The binder, a nanobody, covers a patch of strands and adjoining loops on a phage tail tube protein from bacteria. This surface mixes exposed hydrophobic side chains with polar and charged ones, several of them acidic.

Target: MTMYIGRAKITFDGTELDSAPGAKITLGGVKRTPVTTMYKVGYSESLVPATIECEIAVSDATPLETIRQIAGATVVFRTDIGKSWMVANAFVEDPLAITAKEGGKMTVKLTGDPAEAV

Starting binder: QGQLVESGGGLVQPGGSLRLSCADAGDTFSRNQFAWYRQAPGKERELVARIDTRSYAVYADFVKGRFTISRDNAKSTLYLQMNSLKPEDTAMYYCARFVRLSRYDSKAYWGQGTRVTVSA

Structure prediction before any mutation:
Amino acid sequence: MTMYIGRAKITFDGTELDSAPGAKITLGGVKRTPVTTMYKVGYSESLVPATIECEIAVSDATPLETIRQIAGATVVFRTDIGKSWMVANAFVEDPLAITAKEGGKMTVKLTGDPAEAV
Amino acid sequence: QGQLVESGGGLVQPGGSLRLSCADAGDTFSRNQFAWYRQAPGKERELVARIDTRSYAVYADFVKGRFTISRDNAKSTLYLQMNSLKPEDTAMYYCARFVRLSRYDSKAYWGQGTRVTVSA
């Protein structure tokens, strides 16, 4: 039986975020950029960060200032199919924005070192 | 900044246990994150476990509950308790210290490694 990814759980420094479905991880690592000359195609290499994007359900229990201050954190992205990645030295990339309405959510974008399987 | 000195490696039978230690001579231990990596001959170095300043630990999938990383801030020492050892755990094990240089950047410092051999 093949299991397909459906949900993900995100923790930072051991604290679980109450994320909505649809969290995304971009693993980062080596990026190869084509370099074309008159005679051949080669490539250059660069290192790109990992990113994690998610929406957090906001409640009176949500540690908003702790999330806002994330810098240098260890973040784990765990899927419901048993595949997981760690992003070290993660920080919140963009200012937080919260919509004050029923079921309001906060978009969080984390950036850090290239992901490592865990 | 202090040197990292690993110890506790050696020869062990399959199913056996070892406890690796990493002594950090500096006095900034409690402010740093640490990890154990391993490298078998002909293979790339791979993460075994990482621990943050609050003792939150993350383990590689291959560990499957057999290893436990821990830290003793009072003794400035990092540990890796390795149980149920398998031949595929044979590798050089390295301690790494991650020193935060800025809000967004850190630098890794490596020990010399301690060898673990698991053989019948």

Nothing here has been assayed, and all structures and effects on binding are a model's predictions. Residues are numbered sequentially along each chain, with no antibody scheme. Each variant is made from the best design so far, called the baseline, and compared with it.

## Variant 1

Problem: Binder Y56 in CDR2 rests against target D13 and G14, while S106 in CDR3 hydrogen-bonds to target N89. What does Y56K/S106Y do?

Solution: The pair is computed to be unfavorable. No reliable pose emerges, so the new contacts are unknown and neither edit can be singled out.

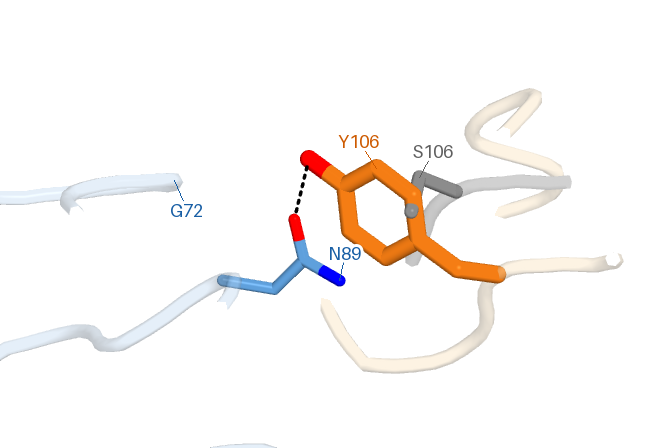
S106Y beside target G72 and N89, with the old side chain in gray, the new in orange and target residues in blue. Here and below, any dashes link polar atoms that lie close in one sampled model; some don't hold up in repeat predictions, and the text doesn't count them.

## Variant 2

Problem: Binder V58 in CDR2 touches a hydrophobic patch, target V76, M86 and V118. How does V58Y fare?

Solution: Tyrosine is computed to be unfavorable, and the binder's placement becomes uncertain. Its hydroxyl may be a poor match for these nonpolar neighbors.

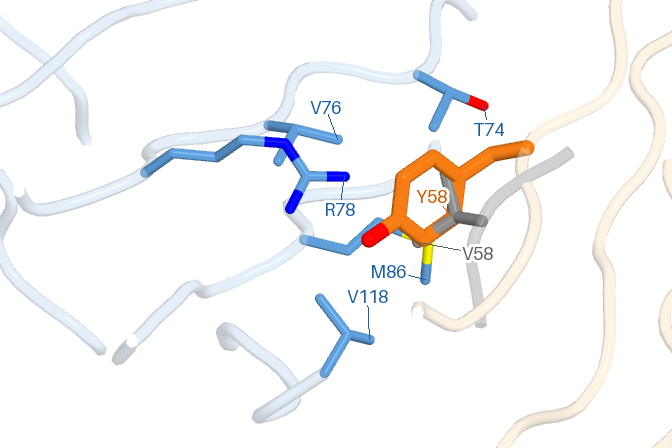
V58Y with target T74, V76, R78, M86 and V118.

## Variant 3

Problem: Binder D52 in CDR2 lies near another acid, target D13, and binder V58 covers the hydrophobic patch. What follows from D52K/V58T?

Solution: This combination is computed to be unfavorable, with no dependable pose. Lysine could complement the acid but may be too long, and threonine makes a hydrophobic contact more polar. Either could be responsible.

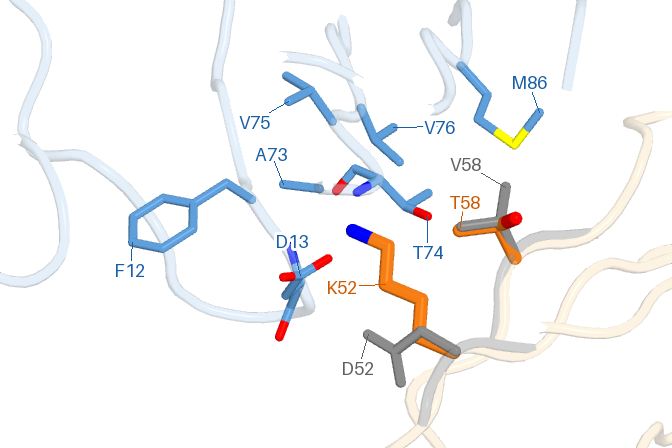
D52K/V58T laid onto the earlier pose, with target D13, T74, V76 and M86 among the residues drawn.

## Variant 4

Problem: Binder Q33 in CDR1 hydrogen-bonds to target T74, as binder S106 does to target N89. What is the effect of Q33L/S106Q?

Solution: The effect is computed to be unfavorable, and the pose is unresolved. Leucine's side chain cannot hydrogen-bond and glutamine reaches farther than serine, so either polar contact might suffer.

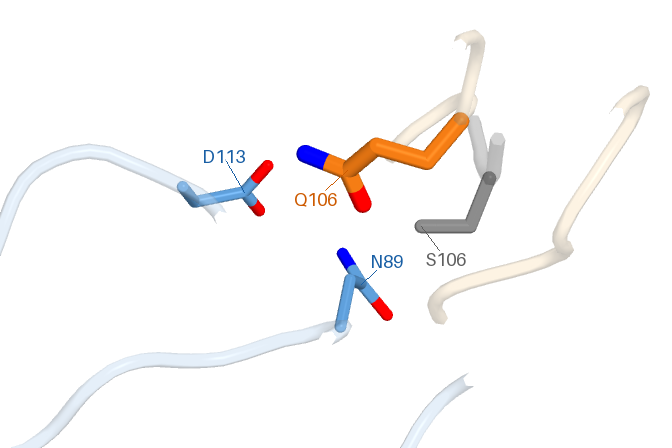
S106Q laid onto the earlier pose, near target N89 and D113.

## Variant 5

Problem: Binder S55 in CDR2 has no lasting target contact, and R103 in CDR3 leans on target A71. How does S55G/R103K compare?

Solution: It is computed to be favorable and becomes the baseline. G55 also lacks a steady partner, while K103 meets target F91. Elsewhere, binder R50 reaches target A88, and binder R54 forms a salt bridge with target D13. Glycine's flexibility may help its neighbor R54 into place, though the two edits are not tested apart.

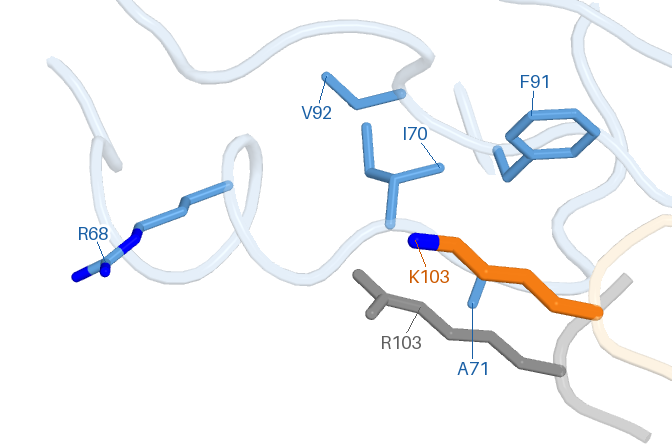
R103K with target R68, I70, A71, F91 and V92.

## Variant 6

Problem: Binder Y56 now lies against target D13, G14 and T74 and hydrogen-bonds to the G14 backbone. What happens with Y56H?

Solution: Histidine is computed to be unfavorable and yields no trustworthy pose. Its smaller ring probably cannot span the same surface and reach that backbone.

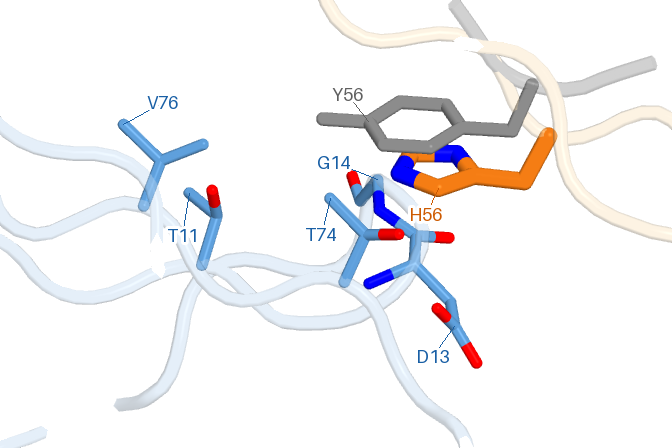
Y56H with target T11, D13, G14, T74 and V76.

## Variant 7

Problem: Binder D52 still sits close to the negative charge of target D13. What does D52N change?

Solution: Computed to be favorable, this edit is carried forward. N52 hydrogen-bonds to target D13 and T74, and binder R54 gains a hydrogen bond to the target G72 backbone, although binder L47 loses target M86. The amide likely turns repulsion into hydrogen bonding with almost no change of shape.

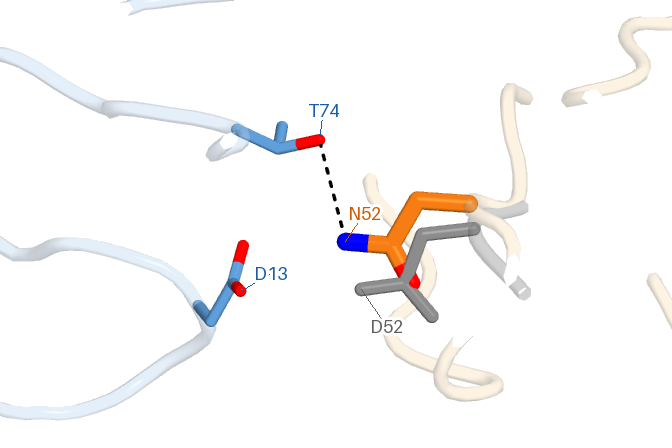
D52N with target D13 and T74.

## Variant 8

Problem: Binder N52 hydrogen-bonds to target D13 and T74. How does N52L perform?

Solution: It is computed to be strongly unfavorable, and the binder cannot be placed reliably. Leucine is close to asparagine in size, which suggests that the polar amide is what matters.

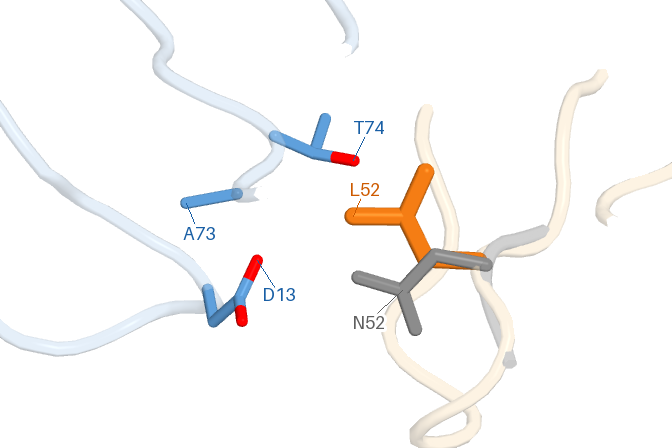
N52L laid onto the earlier pose, with target D13, A73 and T74.

## Variant 9

Problem: In this baseline, binder Q33 hydrogen-bonds to target N89. What comes of Q33F?

Solution: The result is computed to be strongly unfavorable, without a settled pose. A large nonpolar ring may suit these polar surroundings poorly, in keeping with the earlier variant containing Q33L.

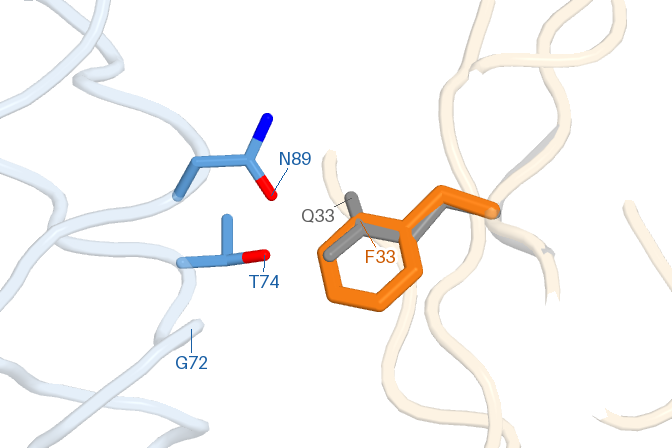
Q33F laid onto the earlier pose, with target G72, T74 and N89.

## Variant 10

Problem: In the binder's CDR3, L101 has no consistent target partner and S106 only grazes target N89 and D113. What does L101R/S106G do?

Solution: The pair is computed to be roughly neutral, so the baseline stays. Neither new residue holds a target contact, and there was probably little to lose at either position.

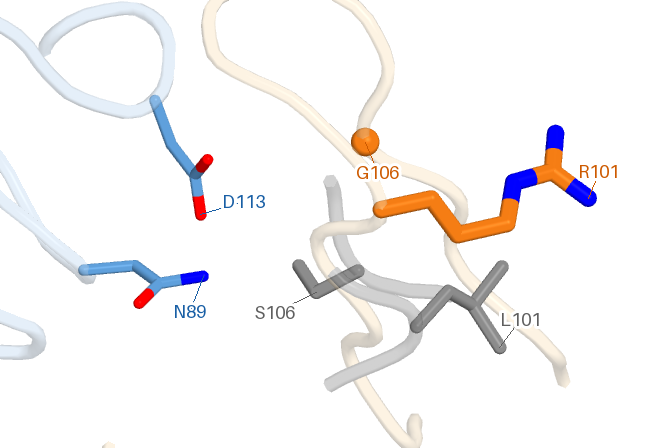
L101R/S106G with target N89 and D113.

## Variant 11

Problem: Binder Y56 contacts target D13, G14 and T74, and binder V58 contacts target T74, V76, M86 and V118. How does Y56L/V58L fare?

Solution: Together the leucines are computed to be strongly unfavorable, leaving the pose in doubt. Losing the flat tyrosine ring is a plausible cause, but V58L may contribute.

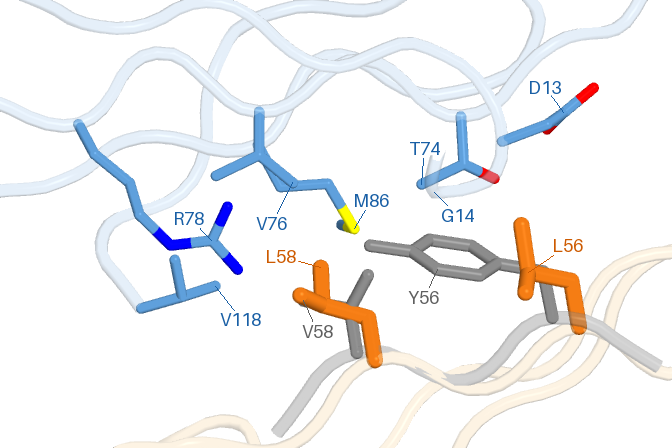
Y56L/V58L with target D13, G14, T74, V76, R78, M86 and V118.

## Variant 12

Problem: Binder Y56 lies over target G14, T74 and the acidic D13. What is the effect of Y56R?

Solution: Arginine is computed to be strongly unfavorable, and no convincing pose appears. A positive charge near the acid apparently cannot replace the fit of tyrosine.

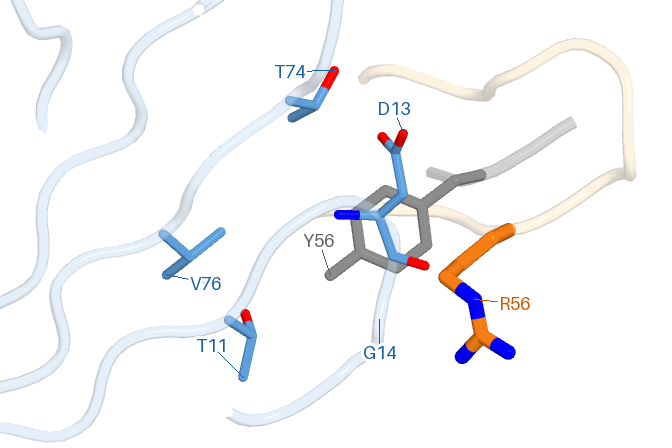
Y56R with target T11, D13, G14, T74 and V76.

## Variant 13

Problem: Binder N52 hydrogen-bonds to target D13 and T74, and Y104 in CDR3 sits against target F91. What follows from N52D/Y104L?

Solution: This variant is computed to be strongly unfavorable. D52 again faces the like charge of target D13, and binder R54 loses its bond to the target G72 backbone. L104 still touches target F91. Undoing variant 7 likely explains some of the loss, and the share of Y104L is unknown.

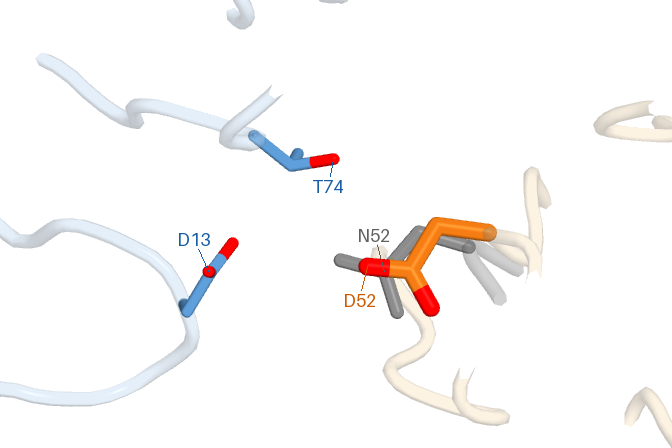
N52D with target D13 and T74.

## Variant 14

Problem: Binder Y56 spans target D13, G14 and T74. What does Y56K do on its own?

Solution: Alone, it is computed to be unfavorable. K56 keeps contact with target D13 but gives up G14 and T74, suggesting that broad coverage counts for more here than opposite charge.

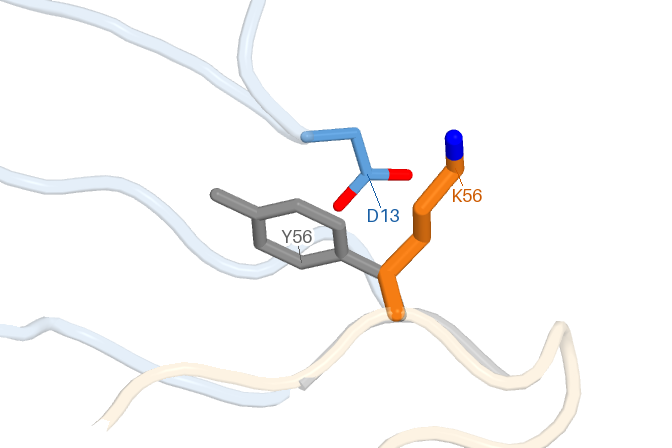
Y56K beside target D13, with the old binder laid onto the new pose.

## Variant 15

Problem: Binder Q33 retains its hydrogen bond to target N89. How does Q33D compare?

Solution: Aspartate is computed to be favorable and joins the baseline. D33 has no persistent target contact, so the contacts do not explain the gain.

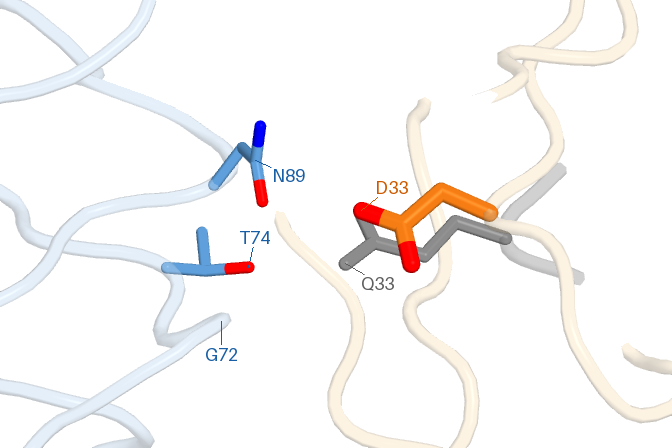
Q33D with target G72, T74 and N89.

## Variant 16

Problem: Binder V58 touches target T74, V76, M86 and V118, while D105 in CDR3 has no steady partner. What happens with V58W/D105L?

Solution: The pair is computed to be favorable, and both edits are kept. W58 rests on target M86 and V118. L105 nestles against target L47 and P114, and its backbone hydrogen-bonds to target D113. Binder L47 regains target M86, binder D61 forms a salt bridge with target R78, and binder Y104 reaches target P49. Meanwhile, binder R50 loses target A88 and a salt bridge to target D113, and binder K103 leaves target F91.

Replacing an acid with leucine plausibly adds a hydrophobic anchor near the acidic target D113. Tryptophan may help or may merely be tolerated, since neither edit is isolated.

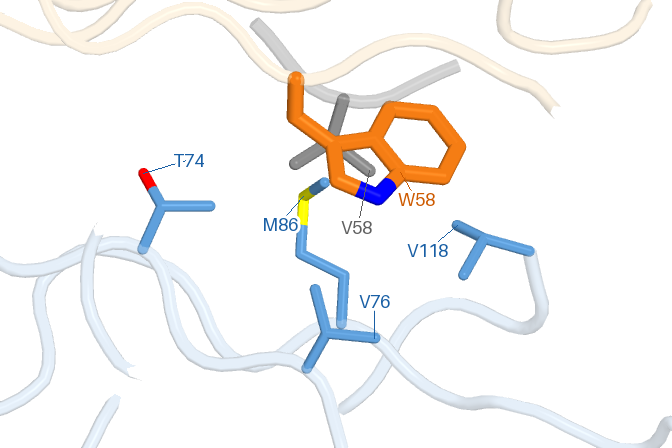
V58W with target T74, V76, M86 and V118.

## Variant 17

Problem: Binder N52 still hydrogen-bonds to target D13 and T74. What does N52R do?

Solution: The edit is computed to be strongly unfavorable, with no credible pose. Arginine may be too long for this site, and binder R54 already offers the target's acid a positive partner.

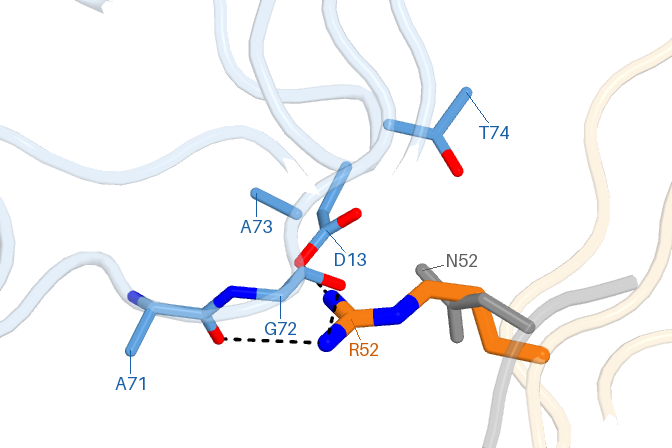
N52R with target D13, A71, G72, A73 and T74.

## The resulting design

The best design carries Q33D/D52N/S55G/V58W/R103K/D105L. It is computed to be far more favorable than the start, and its interface is predicted with confidence.

Final binder: QGQLVESGGGLVQPGGSLRLSCADAGDTFSRNDFAWYRQAPGKERELVARINTRGYAWYADFVKGRFTISRDNAKSTLYLQMNSLKPEDTAMYYCARFVRLSKYLSKAYWGQGTRVTVSA

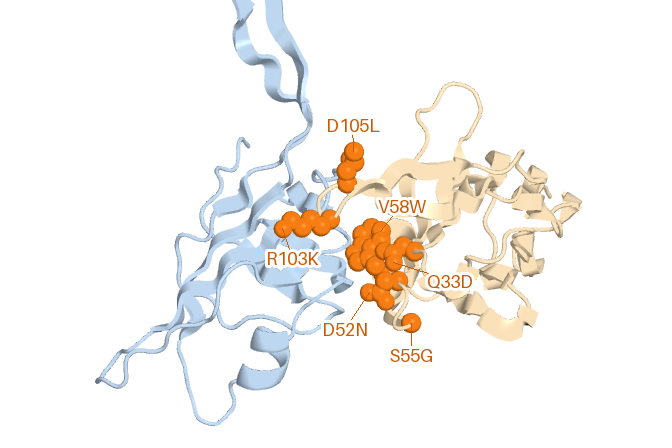
The final complex, with the target in pale blue, the binder in pale orange and side chains that differ from the start as orange spheres.

Around target D13, G14 and T74, the predictions favor three CDR2 residues: a compact neutral amide at binder 52, an arginine at 54 for a salt bridge and bonds to the target backbone, and a tyrosine at 56 for broad contact.

They also favor covering two hydrophobic areas. Binder L47, R50 and W58 gather on target M86, with W58 extending to target V118. In CDR3, the aromatic Y104 covers target P49, F91 and T111, and the aliphatic L105 covers target L47 and P114. Polar links complete the modelled interface, from binder Y37 to target E116, binder D61 to target R78, and binder S106 to target N89 and D113.

At binder 33, the predictions prefer aspartate and disfavor a bulky hydrophobe. They also argue against a charge or leucine at 52, tyrosine at 58, and trading Y56 for histidine or a basic residue, even with a target acid close by.